# Editing a minibinder against Archease

The target is Archease from an unclassified Nitrospira.

Target sequence: MTDDMGKAHRFLDEIVLGDLAFEATGNSVSELFAAAGLAVIEVMADPLTVETNWTKDCFLSESELEDLFFEWLNSIVFIKDVEGVVFHKVHAMVRQDSENNLWHLDATLTGDRVDAARQDLRTDVKAVTKHLFEIRHDESGWYARAVLDL

Starting binder: RRYRFDGPPLSDAADLREAADELDRRADEGAEDPDELRAIARRLRALADLLDEGGSERSRRRLARWTEFRDGSDYLSLDVAVRHMAYALERR

Predicted complex (target, then binder):
């Protein structure tokens, strides 16, 4: 699983007018959320150069999975801005609560405060947009596409 | 850090306007950077208008969640939340 989990996203060349698109996949919805989260953090800095002195738990609930996914990815960008951090890794657990018609995310973001002297900082992400935003499940597993506003 | 936002999370347009009034009061009372506080107050009121025009329960939950960062927060952290919220509402 390490190969699949560590390489479950790719960046797309199309649709770039100051934007960057990516696709992500997963064998489970949790793996998809983690893969997409990893894509977002990699745009902002090389995770291998970011230490783990900062951590934050993130808890979200939404009635629709697509809304939960959108809120998840935008939360990463928001937290980067409000805490002044970049990231090393992401953990995500997603579950469906059919009794309450909700989807829940329990995630952990790990990283460190921005330090350009020690980190390979890349690109500032302004937001995740609804343009071409998609999440689906089919016979191949979970798939998502998102466009980042740079 | 010249200002701390220690109140409960902001959850609706009324909360945003109350926060804007507070920032204007601090600007009137001799804050070090009054023009910045007034600019943030204007953005708070603009966001309140956006919520009144097309806000949803999800928008209000997001606002409350994004203003929960008040521990160690200041008006600049509030401004980050307001800008992200406005961006999300305007692109919907």
């Amino acid at each position: 699983m390490t190969d699949d989990m560590g390489k479950a996203h790719r960046f797309l060349d199309e649709i770039v007018l100051g934007d960057l698109a990516f696709e992500a996949t997963g064998n489970s919805v949790s793996e998809l959320f983690a893969a997409a989260g990893l894509a977002v953090i990699e745009v902002m800095a090389d995770p291998l150069t970011v230490e783990t002195n900062w951590t934050k738990d993130c808890f979200l609930s939404e009635s629709e999975l697509e809304d939960l996914f959108f809120e998840w990815l935008n939360s990463i960008v928001f937290i980067k801005d409000v805490e002044g951090v970049v990231f090393h890794k992401v953990h995500a657990m997603v579950r469906q609560d059919s009794e309450n018609n909700l989807w829940h995310l329990d995630a952990t973001l790990t990283g460190d405060r921005v330090d350009a002297a020690r980190q390979d900082l890349r690109t500032d992400v302004k937001a995740v947009t609804k343009h071409l935003f998609e999440i689906r499940h089919d016979e191949s597993g979970w798939y998502a596409r998102a466009v980042l506003d740079l | 850090r010249r200002y701390r936002f220690d109140g409960p999370p902001l959850s609706d347009a009324a909360d945003l306007r109350e926060a804007a009034d507070e920032l204007d009061r601090r600007a009137d009372e001799g804050a070090e950077d009054p023009d910045e506080l007034r600019a943030i107050a204007r953005r708070l009121r603009a966001l309140a208008d956006l919520l009144d025009e097309g806000g949803s329960e999800r928008s209000r939950r997001r606002l409350a969640r994004w203003t929960e960062f008040r521990d160690g927060s200041d008006y600049l952290s509030l401004d980050v939340a307001v800008r992200h919220m406005a961006y999300a509402l305007e692109r919907r």

All structures here are computer models, so every effect on binding is a prediction rather than a measurement.

## R61A

What happens when the binder's Arg61, on helix 3, is cut back to alanine? The arginine forms a salt bridge with the target's Glu62. The design ranks lower and is dropped. It has no reliable docked position, plausibly because a methyl group cannot pair with glutamate.

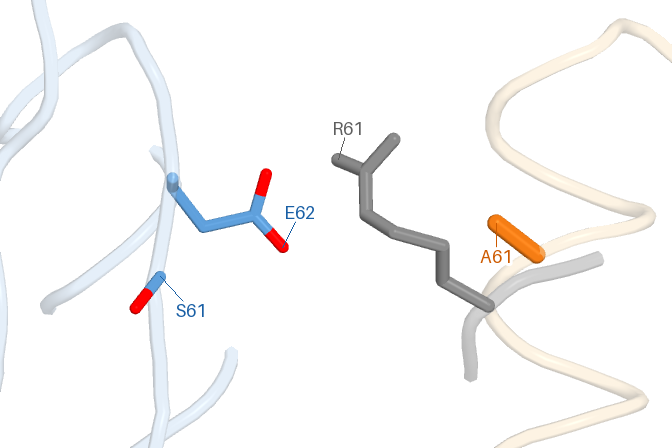
R61A near the target's Ser61 and Glu62, with the old side chain gray, the new one orange and target residues blue. In every panel, a dashed line is a polar contact in that particular model; the discussion ignores those that don't recur across predictions.

## Y87K

Can lysine stand in for Tyr87 on the binder's helix 4? The tyrosine rests against the target's Ala127 and hydrogen-bonds to Asp149. The predicted effect is negative, and Tyr87 stays. The binding mode becomes uncertain. Lysine could pair with aspartate, but probably cannot replace the ring's flat surface.

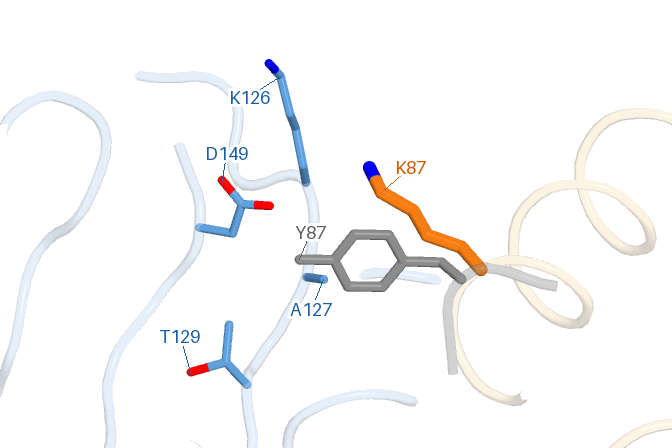
Y87K with the target's Lys126, Ala127, Thr129 and Asp149.

## R65E+R92K

What about a charge reversal plus a conservative swap? The binder's Arg65, on helix 3, lies against the target's Leu60 and pairs with Glu71, while its terminal Arg92 has no consistent contact. Together the edits rank lower, and neither is kept. No convincing complex emerges. Repulsion from Glu71 is a likely cause, though the edits are not tested separately.

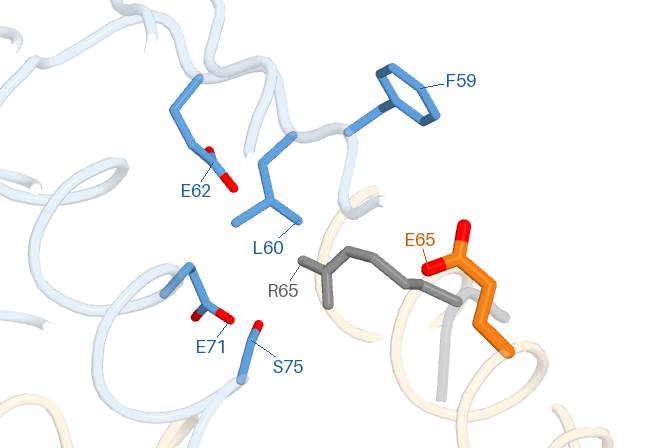
R65E with the target's Leu60, Glu62 and Glu71.

## R61L+F69V

How do two aliphatic replacements fare? One takes the binder's Arg61, partner of the target's Glu62, and the other takes loop residue Phe69, which grazes the target's Val82. This design ranks lower and is set aside. Its placement is unresolved. Losing the salt bridge could suffice, but the smaller loop residue may contribute.

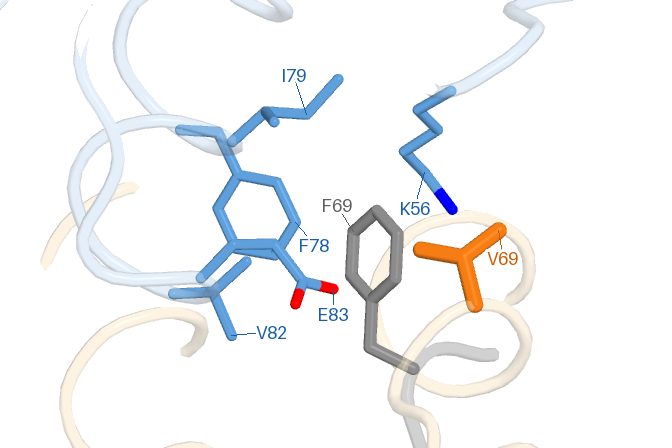
F69V, overlaid on the earlier design's pose, with the target's Phe78 and Val82.

## W66Y+L76E

What do a smaller ring and an added acid do? Trp66, on the binder's helix 3, sits against the target's Phe78, while Leu76, on helix 4, has no regular partner. The predicted effect is positive, and both edits enter the parent sequence.

Tyr66 still meets Phe78, and Glu76 still makes no lasting contact. Tyrosine may fit better, or glutamate may suit an exposed position, but the contacts do not settle which edit helps.

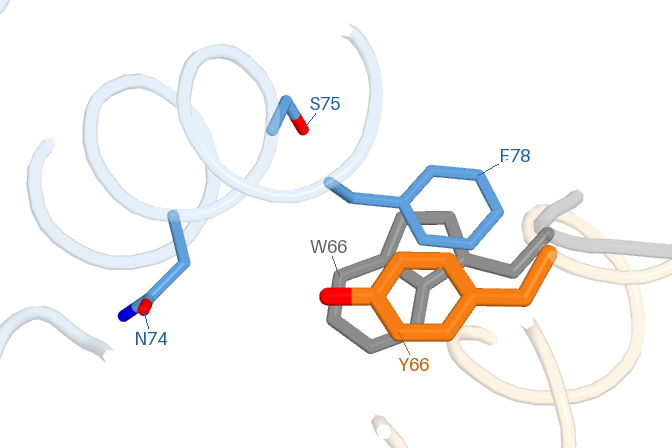
W66Y with the target's Asn74, Ser75 and Phe78.

## R65Q

Is a neutral polar residue enough at binder position 65? Glutamine replaces the arginine that touches the target's Leu60 and Glu71. The design ranks far lower, so the parent sequence stands. The model cannot place it reliably. Shorter and uncharged, glutamine probably misses arginine's double job of covering leucine and pairing with glutamate.

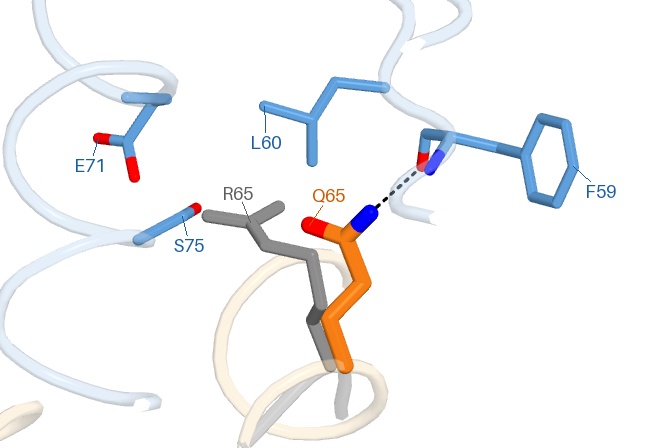
R65Q with the target's Leu60 and Glu71.

## H84W

How does tryptophan do in place of His84 on the binder's helix 4? Histidine nestles against the target's Val77 and Phe78 and hydrogen-bonds to Asp81. The predicted effect is strongly negative, and the edit is discarded. No dependable pose remains. The double ring may be too bulky, with its hydrogen-bond donor poorly placed for Asp81.

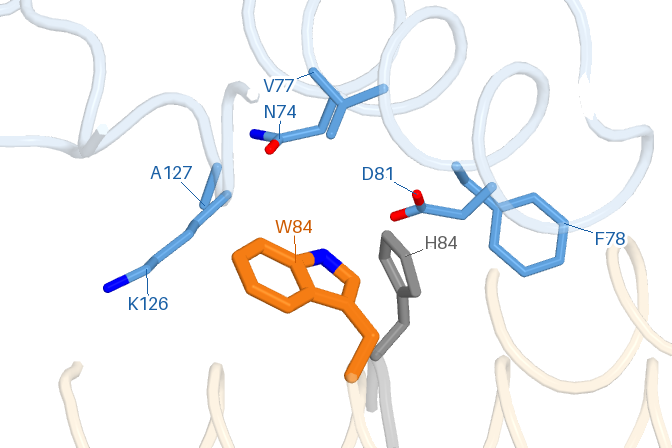
H84W, overlaid on the earlier design's pose, with the target's Val77, Phe78 and Asp81.

## G54A

Does a methyl group matter at the binder's Gly54, a helix 2 residue with no persistent target contact? The ranking is essentially unchanged, and the parent sequence keeps glycine. Alanine makes no steady contact either. Elsewhere, the binder's Arg70 no longer sits near the target's similarly charged Lys56, without evident benefit.

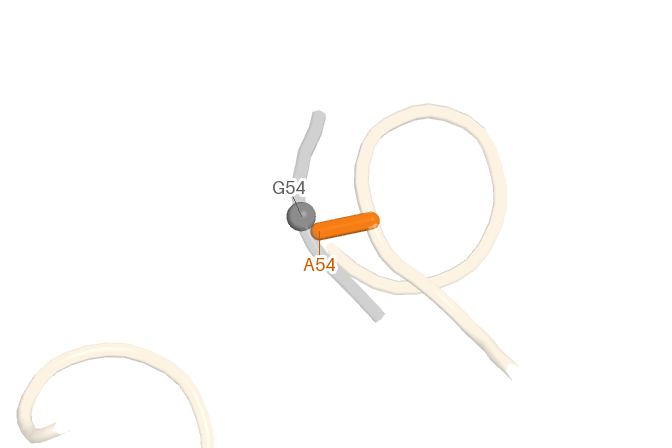
G54A, with no target residue close enough to draw.

## G54A+S77A

What if that edit is paired with another alanine? Gly54 has no target partner, and Ser77, on the binder's helix 4, only brushes the target's Val82. This design ranks far higher and becomes the parent sequence.

Ala54 remains out of contact, Ala77 still only brushes Val82, and the binder's Arg65 gains a salt bridge with the target's Glu62. Since G54A alone changes little, the gain seems to come from S77A or the combination. Alanine favors helices more than serine does and may steady helix 4.

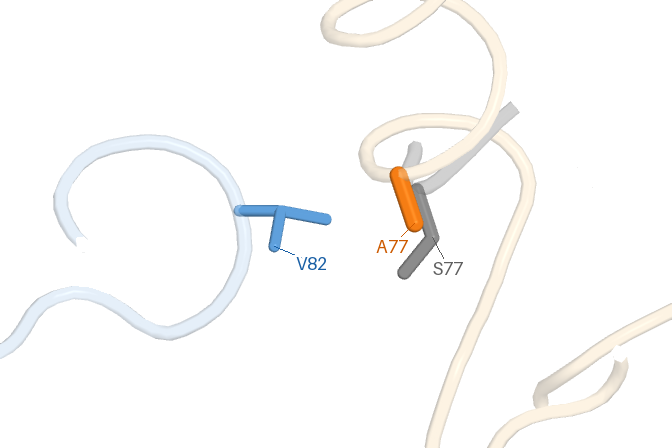
S77A beside the target's Val82.

## H84F

Can phenylalanine, closer in size than tryptophan, replace the binder's His84 against the target's Val77, Phe78 and Asp81? It ranks far lower, and histidine stays. Again the docking is uncertain. Phenylalanine cannot hydrogen-bond to Asp81, and the two replacements together suggest that this site needs a compact, polar ring.

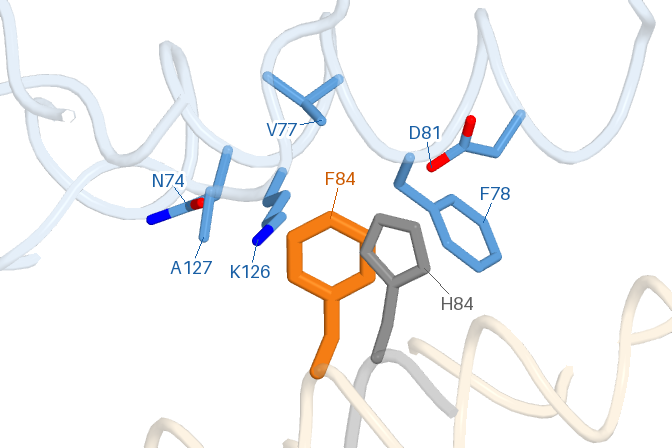
H84F with the target's Val77, Phe78 and Asp81.

## R62K

Does the kind of positive charge matter at binder position 62? Here on helix 3, arginine forms a salt bridge with the target's Glu71. Lysine ranks higher and joins the parent sequence.

It keeps the bridge and also lies snugly against Glu71, perhaps because its slimmer tip fits more easily. The binder's Arg65 loses its extra bridge to the target's Glu62, so that pairing appears dispensable.

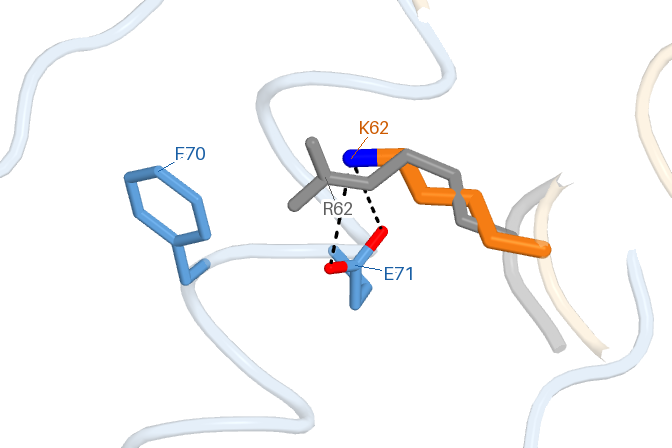
R62K with the target's Phe70 and Glu71.

## R61Q+R65K

Can glutamine and lysine take over from two binder arginines? Arg61 pairs with the target's Glu62, and Arg65 contacts Leu60 and Glu71. The predicted effect is sharply negative, and both arginines are retained.

Gln61 finds no stable partner, and Lys65 only skims the target's Phe59 and Leu60. The binder's Arg58 also loses a bridge to Glu71, Lys62 its close fit against Glu71, and Ala81 its contact with Phe78. The wider interface seems to loosen, though neither edit can be blamed alone.

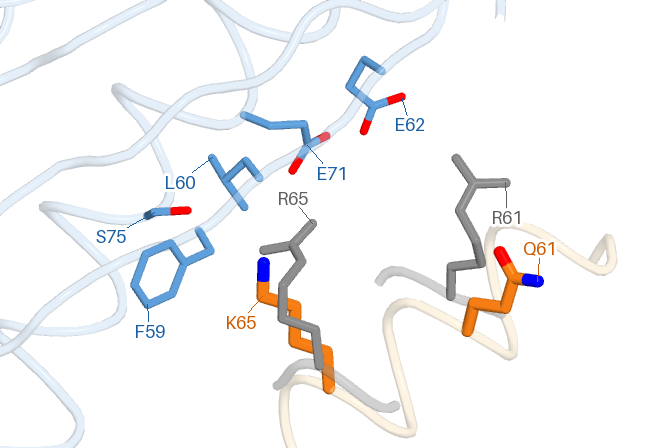
R61Q+R65K with the target's Phe59, Leu60, Glu62 and Glu71.

## Y66H

What about histidine for the binder's Tyr66, which leans on the target's Phe78? The design ranks lower, leaving tyrosine in place. His66 still touches Phe78, so the contacts alone do not explain the drop. Its smaller, more polar ring may cover the phenylalanine less well.

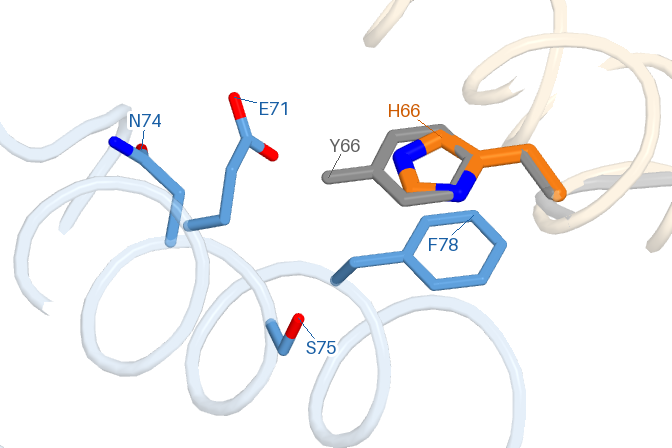
Y66H with the target's Asn74, Ser75 and Phe78.

## R58E

How does a charge reversal play out at Arg58 on the binder's helix 3? This arginine bridges the target's Glu62 and Glu71 and lies along Asp67. The design ranks far lower and is not kept. Glu58 sits close to both target glutamates, presumably turning attraction into repulsion.

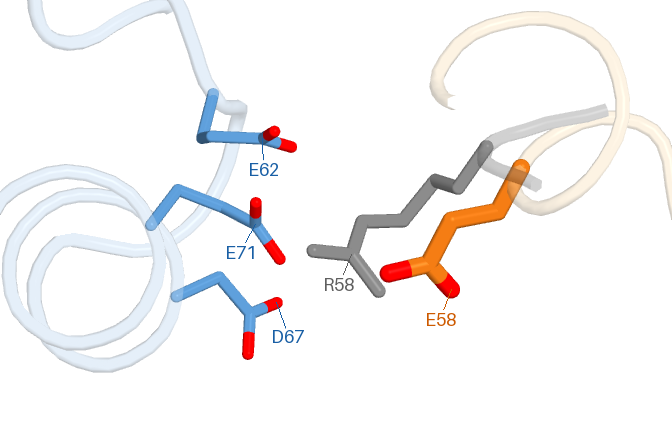
R58E with the target's Glu62, Asp67 and Glu71.

## R61F

Could an aromatic ring serve where the binder's Arg61 pairs with the target's Glu62? The predicted effect is strongly negative, so Arg61 remains. The complex has no well-defined arrangement. Like alanine, leucine and glutamine here, phenylalanine lacks the positive charge that Glu62 appears to need.

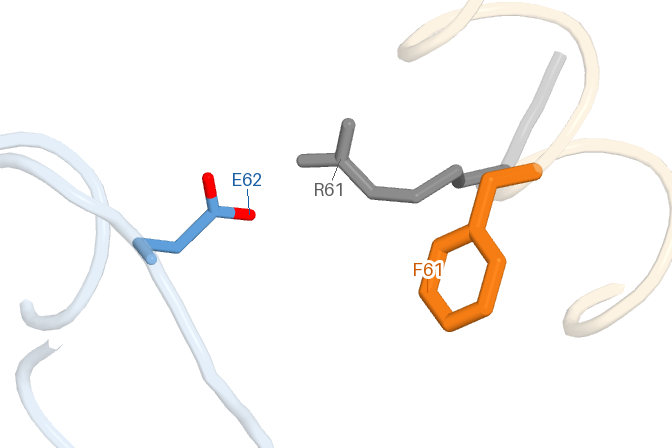
R61F beside the target's Glu62.

## What this target wants

The best design carries G54A+R62K+W66Y+L76E+S77A. It ranks far higher than the starting binder, and its interface is predicted with confidence.

Final sequence: RRYRFDGPPLSDAADLREAADELDRRADEGAEDPDELRAIARRLRALADLLDEAGSERSRRKLARYTEFRDGSDYEALDVAVRHMAYALERR

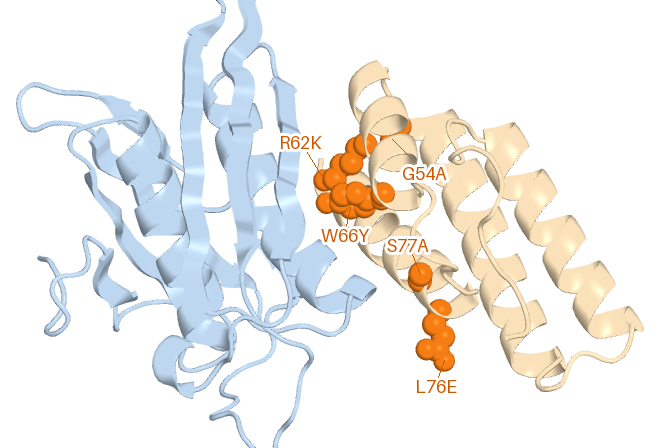
The final complex, with the target pale blue, the binder pale orange and side chains that differ from the start as orange spheres.

The predictions favor positive charges along the binder's helix 3, facing the target's acidic Glu62, Asp67 and Glu71. That means arginine at 58, 61 and 65, with Arg65 also covering Leu60, and lysine at 62.

Around the target's Phe78, they favor the binder's Tyr66 and His84, the latter also hydrogen-bonding to Asp81. The binder's Val80 and Ala81 complete this nonpolar patch, though neither is varied. Further along helix 4, Tyr87 meets the target's Ala127 and Asp149, and Arg91, also unvaried, pairs with Asp149. At the rim, alanine at binder position 77 is favored, at least alongside Ala54.

The modeled results argue against acids at binder positions 58 and 65, neutral residues at 61 and 65, histidine at 66, larger hydrophobic rings at 84 and lysine at 87.